Nanobody mutations against an outer membrane efflux protein

The target is an outer membrane efflux protein from Hymenobacter: MKKIYVAALLLAGFMAPSAAQAGNGDESLKSRAAVLTRRMSETTKLDEGQYLKVKQLNLRMLGEVADIKARYNGTPALDEQLSQVQMRYEWDLAAILWPRQMAAYTQSKLNVTAFNGR

The starting nanobody, numbered sequentially like the target, is: QVQLQESGGGLVQAGGSLRLSCAASGNTDGINLMGWYRQAPGKERELVASITSGGTTSYADSVKGRFTISRDNAKNTVYLQMNSLKPEDTAVYYCAAIKVPDDDGGYYDGGNKEYWGQGTQVTVSS

In silico complex, binder last:
Amino acid sequence: MKKIYVAALLLAGFMAPSAAQAGNGDESLKSRAAVLTRRMSETTKLDEGQYLKVKQLNLRMLGEVADIKARYNGTPALDEQLSQVQMRYEWDLAAILWPRQMAAYTQSKLNVTAFNGR
Amino acid sequence: QVQLQESGGGLVQAGGSLRLSCAASGNTDGINLMGWYRQAPGKERELVASITSGGTTSYADSVKGRFTISRDNAKNTVYLQMNSLKPEDTAVYYCAAIKVPDDDGGYYDGGNKEYWGQGTQVTVSS
């Protein structure tokens, strides 16, 4: 099964500095969403309107991941819940990106997966 | 302006197989993603499988290795091959599609154009 890879890569591709997670979670999530959105913009060439919507989507996704970890950590349901977040995220991302941008996102995700496996 | 029609649902014994089809008609240009959701009684609707226009697939953990999504671009049709069916796969299955607006009219605001089929019942008996 490769489900840990996919969920871990979305989460691990944004491995935050450990100190940033101690205080106000809202500030940490906003900072992490901004970093992720900048990286995605470099890959997919987001226009201004797309950038703002992708940033908001990334913030929501990171919040959902944090909530799921708080609710399901240490349970058998954790991996399925994280997989659902990832699938919903990509579903909503497809509503923002043009097909060619979506292909670039998908290719970038596969490259990150192979790279992190080293 | 996009219509989705599911077919292929029905009653099947555990361990059996079904193939769902979803035909898209109308203005299908700009469909970026198609997929299947399911909703069992008393449960929230969940995404089962999706496929991009470029052919990249994603699956829920609960169906990986048993279900396969595929696309026939010439027919604007998406299929869900469901093998090794279990009673917990019993649900109404909905086809859904994401269509982005035409970008030649100016600024894209990222608003969702989601289209849904009526649903098809899949029942897996023990």
């Amino acid at each position: 099964m490769k489900k840990i890879y996919v969920a871990a890569l979305l989460l691990a591709g944004f491995m935050a500095p450990s100190a940033a997670q101690a205080g106000n979670g809202d500030e940490s999530l906003k900072s992490r969403a901004a970093v992720l959105t900048r990286r995605m913009s470099e890959t997919t060439k987001l226009d201004e309107g797309q950038y703002l919507k992708v940033k908001q989507l990334n913030l929501r996704m990171l919040g959902e991941v944090a909530d799921i970890k708080a609710r399901y950590n240490g349970t058998p349901a954790l991996d399925e819940q994280l997989s659902q977040v990832q699938m919903r995220y990509e579903w909503d991302l497809a509503a923002i990106l043009w097909p060619r941008q979506m292909a670039a996102y998908t290719q970038s995700k596969l490259n990150v997966t192979a790279f992190n496996g080293r | 302006q996009v219509q989705l029609q599911e077919s292929g649902g029905g009653l099947v014994q555990a361990g059996g197989s079904l193939r769902l089809s979803c035909a898209a008609s109308g203005n299908t240009d700009g469909i970026n993603l198609m997929g299947w959701y399911r909703q069992a009684p008393g449960k929230e609707r969940e995404l089962v499988a999706s496929i991009t226009s470029g052919g990249t697939t994603s699956y829920a953990d609960s169906v990986k290795g048993r279900f396969t999504i595929s696309r026939d671009n010439a027919k604007n049709t998406v299929y869900l091959q469901m093998n090794s069916l279990k009673p917990e796969d019993t649900a109404v299955y909905y086809c859904a599609a994401i269509k982005v607006p035409d970008d030649d009219g100016g600024y894209y605001d990222g608003g969702n154009k989601e289209y849904w089929g009526q649903g098809t019942q899949v029942t897996v008996s023990s």

However plausible, the structures and binding effects described here are computed predictions, not measurements.

Would Y59I and G110Y disrupt binding to the target? No, predicted binding looks undisturbed. In CDR3, Gly110 only grazes the target's Lys53, whereas Tyr110 rests against Lys53, Ala95 and Ile96. CDR2 position 59 stays marginal. The added contact brings no net gain, so the starting design remains the running best.

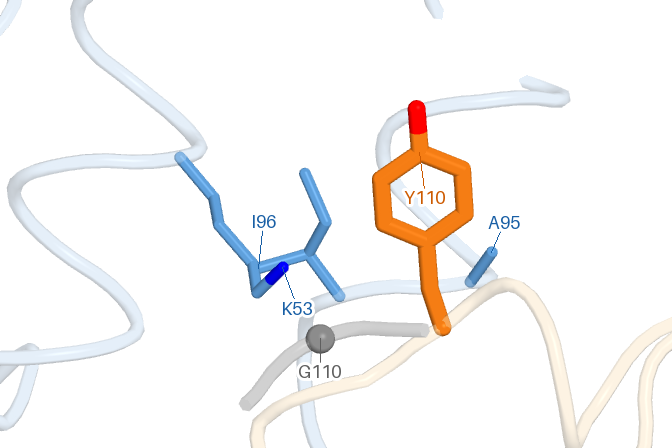
G110Y beside the target's Lys53, Ala95 and Ile96, with the old side chain gray, the new one orange and target residues blue. Throughout, dashed lines are the polar contacts of just the one model drawn; some don't hold up in repeat predictions, and the text doesn't count them.

What do G35R, T52S, V100P and D109L mean for target engagement? Probably far weaker engagement. No reliable pose emerges, so any explanation is tentative. Gly35 in CDR1 lies near the target's Trp91, where arginine may not fit, and proline could distort CDR3 where Val100 meets the target's Ala95 and Trp98.

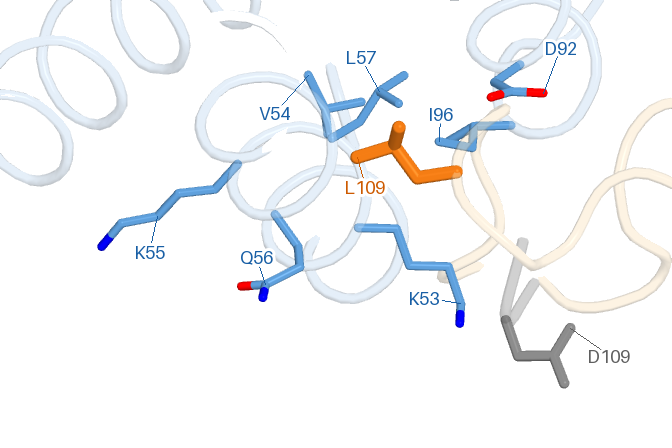
D109L laid onto the earlier pose, near target residues including Lys53, Asp92 and Ile96.

Is the G35M, I98V, Y107Q candidate a stronger binder than the running best, or a weaker one? A much weaker one, by prediction, again without a dependable pose. Methionine may crowd the target's Trp91, while valine shortens the CDR3 side chain covering Trp91 and Ala95. Tyr107's ring, which lay against the target's Glu48 and Gly49, also goes.

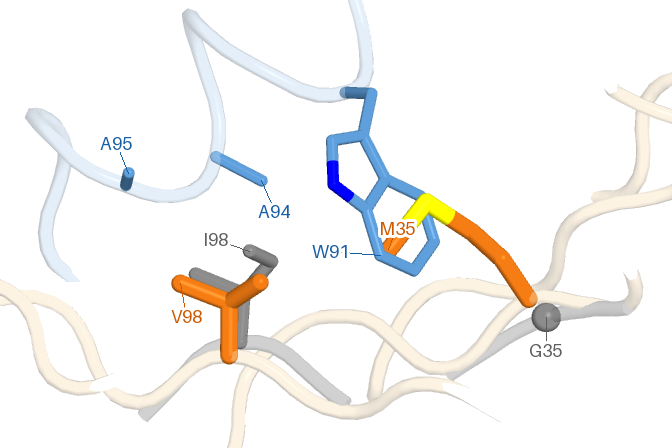
I98V and G35M laid onto the earlier pose, beside the target's Trp91, Ala94 and Ala95.

Do T56V and G110Q improve binding? Yes, in the model, and this becomes the running best. In CDR2, Val56 keeps threonine's contact with the target's Thr106, where a methyl may suit better than a hydroxyl. Gln110 makes no lasting contact. The binder's Ser58 gains a hydrogen bond to the target's Glu90, and framework Leu47 reaches the target's Arg88. Neither mutation can be credited alone.

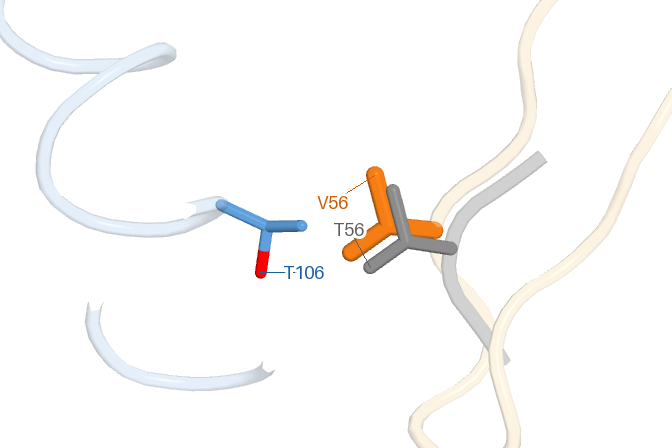
T56V beside the target's Thr106.

Would L33R, D104Y, G106P and Y108V disrupt binding? Yes, predicted binding is disrupted. Arg33 in CDR1 still lies against the target's Trp91 and Ala94, but brings charge to a nonpolar patch that plausibly prefers leucine. The three CDR3 positions stay out of steady contact. The pose moves, and the binder's Asn32 loses its hydrogen bond to the target's Leu97 backbone.

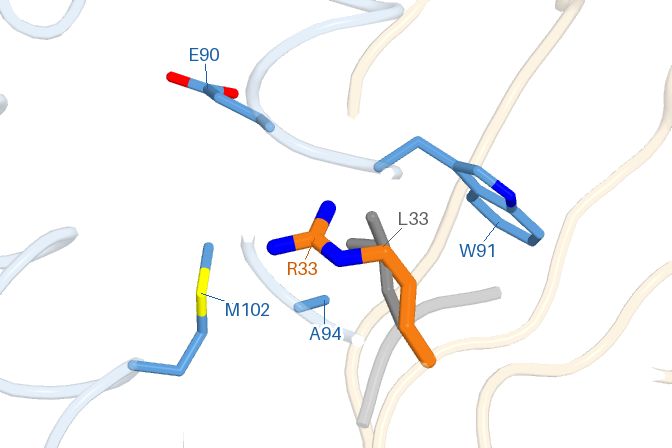
L33R among the target's Glu90, Trp91, Ala94 and Met102.

What is the consequence of Y59W, P101R, D104T and Y108V for engagement? Probably weaker engagement. Trp59 only brushes the target's Ser83 and Met87, as tyrosine did, and the CDR3 replacements make faint contacts at most. The binder's Ser58 loses its bond to the target's Glu90, but the contacts do not reveal which mutation is responsible.

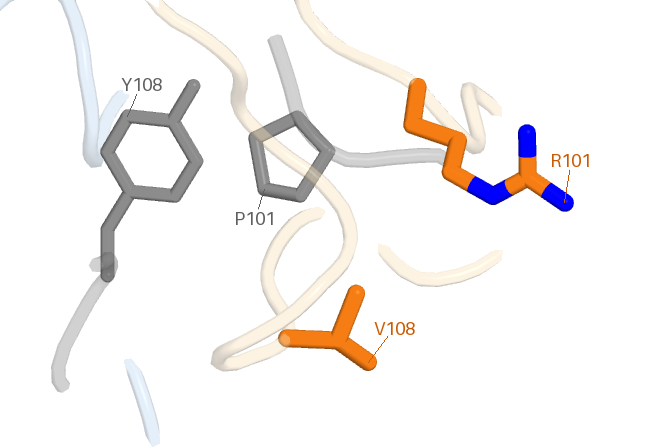
Y108V and P101R, with the old binder laid onto the new pose and no target residue close enough to draw.

Which better describes the N32F, V100F, Q110G candidate: stronger than the running best, or weaker? Far weaker, as modelled. Asn32 in CDR1 hydrogen-bonds to the target backbone at Ala94 and Leu97, which a phenylalanine ring cannot do. Phe100 keeps contact with the target's Pro99 but leaves Trp98, and Gly110 contributes little. The pose shifts, perhaps because that polar anchor is gone.

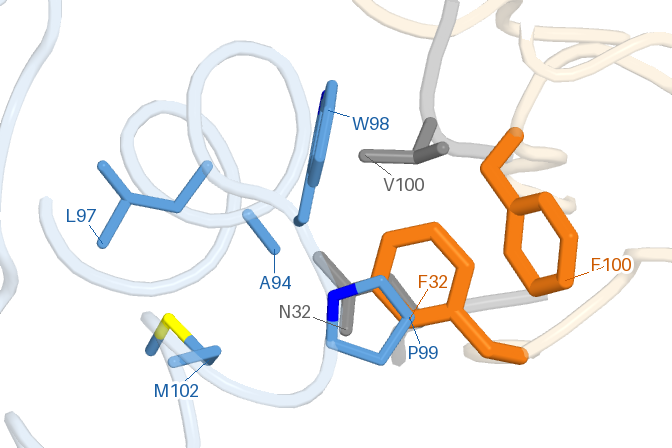
N32F and V100F near the target's Ala94, Leu97, Trp98 and Pro99.

Do N32Y, T52F, N112H and E114L improve binding? No, they are predicted to be roughly neutral, and the running best stands. Tyr32 preserves both backbone hydrogen bonds, Phe52 reaches the target's Met102, and His112 settles along target residues Ala95 to Trp98. However, Leu114 gives up glutamate's bond to the target's Trp91, and in the shifted pose the binder's Leu47 loses its bond to the target's Gln84. Gains and losses may cancel.

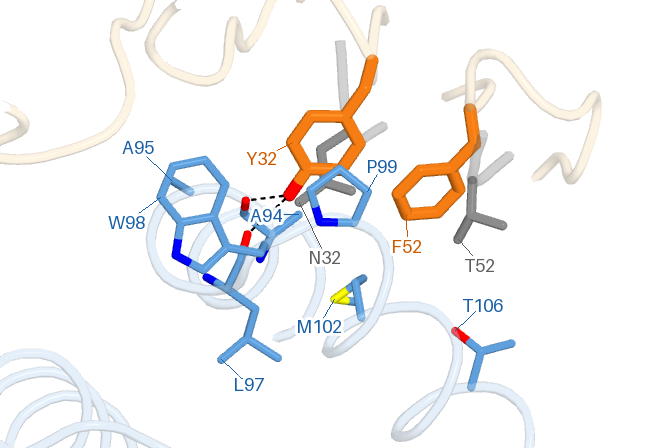
N32Y and T52F near the target's Ala94, Leu97, Pro99, Met102 and Thr106.

Would Y59L, V100F and Q110T disrupt binding? Yes, according to the prediction. Phe100 trades valine's contact with the target's Pro99 for Ile96 and Leu97, keeping Trp98, while positions 59 and 110 remain peripheral. The binder also loses contacts with the target's Asp79, Arg88 and Glu90, so the bulky ring may disturb its overall seating.

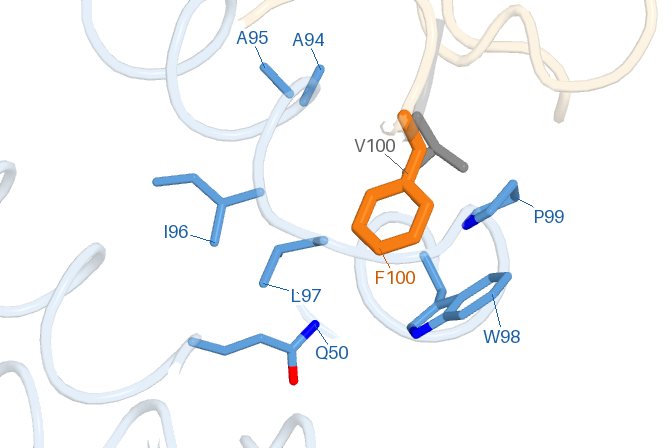
V100F beside the target's Ile96, Leu97, Trp98 and Pro99.

How do S50A, I98R and Y107G affect engagement? They probably weaken it. Arg98 forms a salt bridge with the target's Asp92 but loses isoleucine's contact with Ala94. Ala50 still meets the target's Trp91, while Gly107 abandons its Lys53. The salt bridge apparently cannot repay the lost packing.

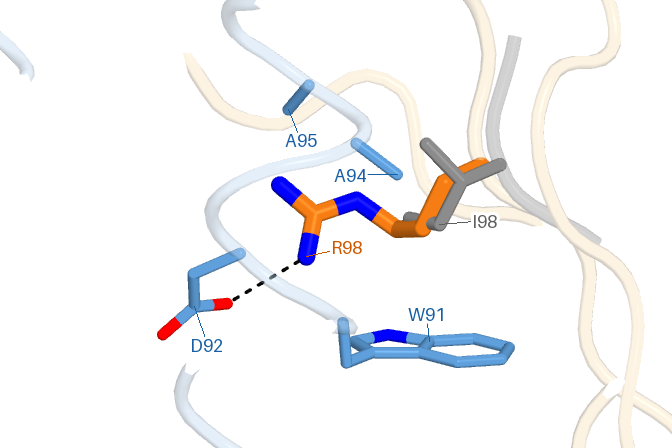
I98R among the target's Trp91, Asp92, Ala94 and Ala95.

Is the N32D, A96L, D104G, Q110G candidate stronger than the running best, or weaker? Much weaker in the prediction, with no trustworthy pose. Aspartate lacks Asn32's ability to donate side-chain hydrogen bonds to the target's backbone carbonyls. Leucine may also be too large where the binder's Ala96 meets the target's Trp91. Neither explanation is tested separately.

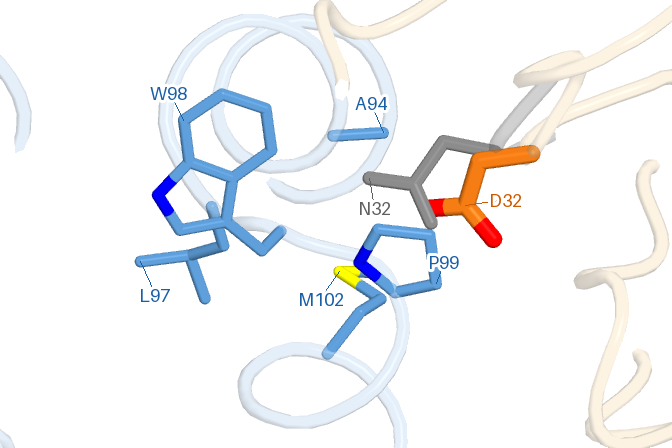
N32D laid onto the earlier pose, near the target's Ala94, Leu97 and Pro99.

Do G54D, V100T and Q110N improve binding? Yes, predicted binding improves, and this becomes the running best. Threonine, shaped like valine, keeps the contacts with the target's Trp98 and Pro99 and adds a hydrogen bond to its Leu97 backbone. Asp54 gives CDR2 a new contact with the target's Ala103, while Asn110 has no steady partner. Both additions may help.

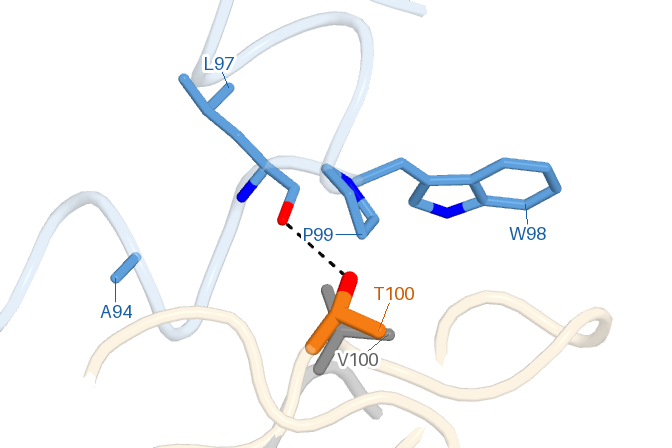
V100T beside the target's Ala94, Leu97, Trp98 and Pro99.

Would D54S, I98L and Y107G disrupt binding? Yes, severely, in the model. Ser54 lets go of the target's Ala103, and Gly107 loses tyrosine's bond to the target's Ala95 backbone. Leu98 touches the same residues as isoleucine, yet the binder's Asn32 loses both backbone bonds. Leucine's different branching could be displacing CDR1.

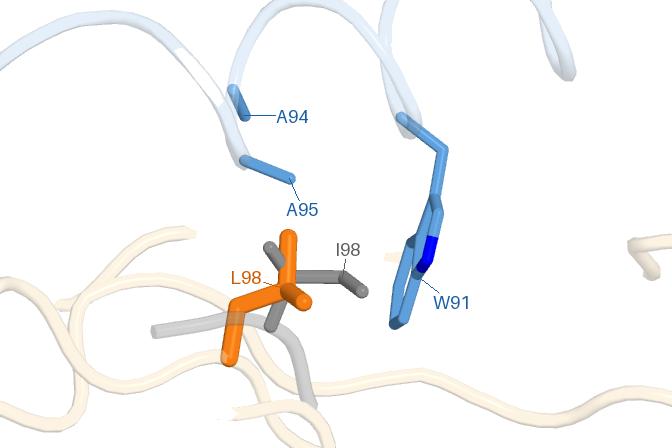
I98L beside the target's Trp91, Ala94 and Ala95.

What do A96S and A97I mean for engagement? Probably weaker engagement. At the base of CDR3, Ser96 still lies against the target's Trp91 and Ile97 hardly reaches it. Framework contacts with the target's Asp79, Glu80 and Arg88 are lost, suggesting that added polarity or bulk here alters how the nanobody sits.

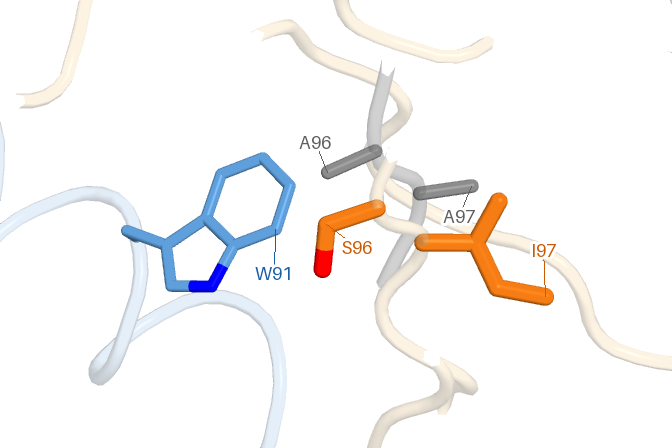
A96S and A97I beside the target's Trp91.

Which better describes the T52F, P101D, D109R, K113P candidate: stronger or weaker than the running best? A stronger predicted binder, so it is carried forward. Thr52 touched only the target's Met102, whereas Phe52 spans Glu90, Met102 and Thr106. The binder's Ser50, Asp54 and Ser58 gain hydrogen bonds to the target's Trp91, Thr106 and Lys109, respectively, though framework Tyr37 loses its bond to Trp91. The CDR3 mutations shed contacts or make none. A better fit of CDR2 is a plausible cause, but T52F also appeared in a neutral candidate.

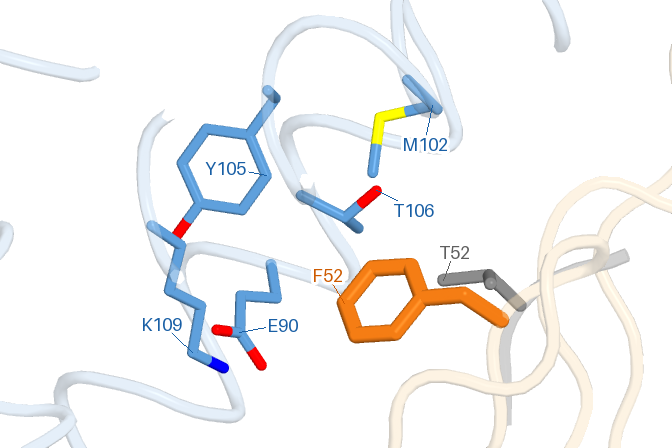
T52F among the target's Glu90, Met102, Tyr105, Thr106 and Lys109.

Do F52K, T100I, Y107N and Y108R improve binding? No, they make predicted binding far worse. Lys52 only skims the target's Met102, forfeiting the ring's broad contact. Ile100 moves from the target's Trp98 to Pro99, Asn107 has no steady partner, and Arg108 leaves the target's Gly49 for Gln50, Leu97 and Trp98. This rearrangement may be why the binder's Asn32 loses both backbone bonds.

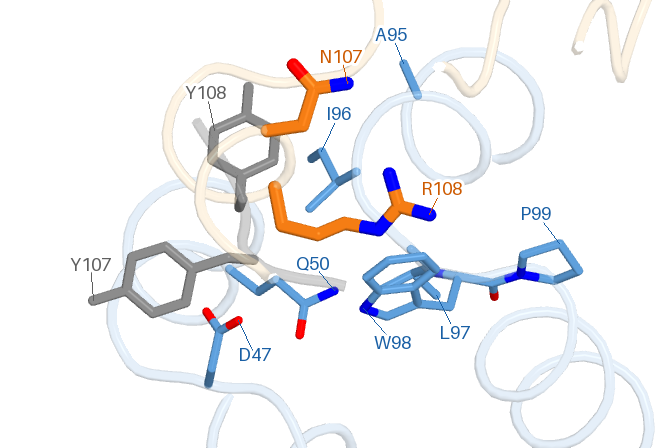
Y108R and Y107N near target residues including Gln50, Leu97 and Trp98.

Would N32F, I98L, G106D and N110G disrupt binding? Yes, a large loss is predicted. Phe32 again cannot bond to the target's Ala94 and Leu97 backbone, and the binder's Leu33 slips off Ala94. Leu98 keeps isoleucine's partners, Asp106 has none, and a new backbone bond from Gly110 to the target's Lys53 evidently does not compensate.

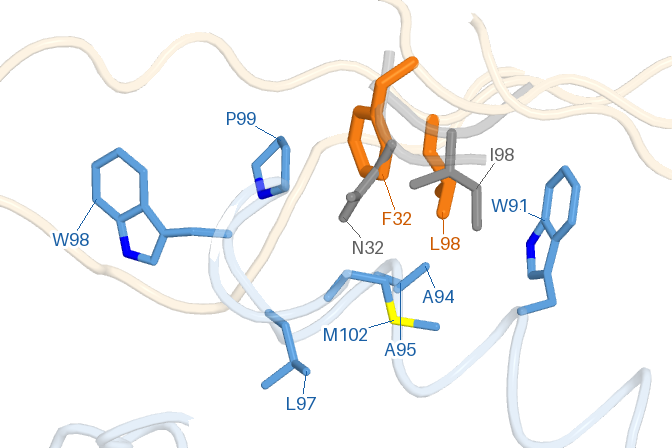
N32F and I98L near the target's Trp91, Ala94, Ala95, Leu97 and Pro99.

The best design overall carries T52F, G54D, T56V, V100T, P101D, D109R, G110N and K113P. It has a confidently modelled interface and is predicted to bind far better than the start. Its sequence is: QVQLQESGGGLVQAGGSLRLSCAASGNTDGINLMGWYRQAPGKERELVASIFSDGVTSYADSVKGRFTISRDNAKNTVYLQMNSLKPEDTAVYYCAAIKTDDDDGGYYRNGNPEYWGQGTQVTVSS

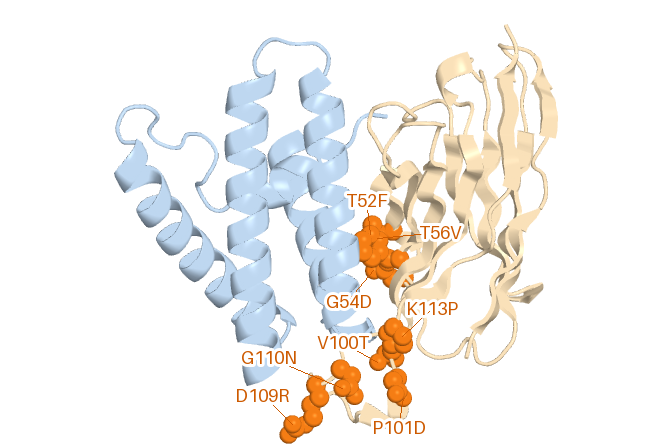
The final complex, with the target pale blue, the binder pale orange and side chains that differ from the start as orange spheres.

The predictions favor a snug, mostly nonpolar cover for the target's Trp91, Ala94 and Ala95, supplied by the binder's Leu33, Tyr37, Leu47, Ala96 and Ile98. Binder position 32 appears to need a hydrogen-bond donor for the target's Ala94 and Leu97 backbone, with asparagine preserved and tyrosine tolerated in one combination. Compact Thr100 suits the target's Trw98-facing edge of CDR3. In CDR2, the models favor an aromatic ring at 52, valine at 56, and polar Ser50, Asp54 and Ser58, which together engage the target's Glu90, Trp91, Met102, Thr106 and Lys109. The binder's Leu47, Asp61 and Ser62 add hydrogen bonds around the target's Glu80 and Gln84.

The predictions disfavor candidates with bulk at binder positions 35, 96 or 100, charge at 33, phenylalanine or aspartate at 32, or replacements for Ile98 or Tyr107. Because mutations always come in groups, these preferences remain inferences, and an extra contact seems of little value if it unsettles those already in place.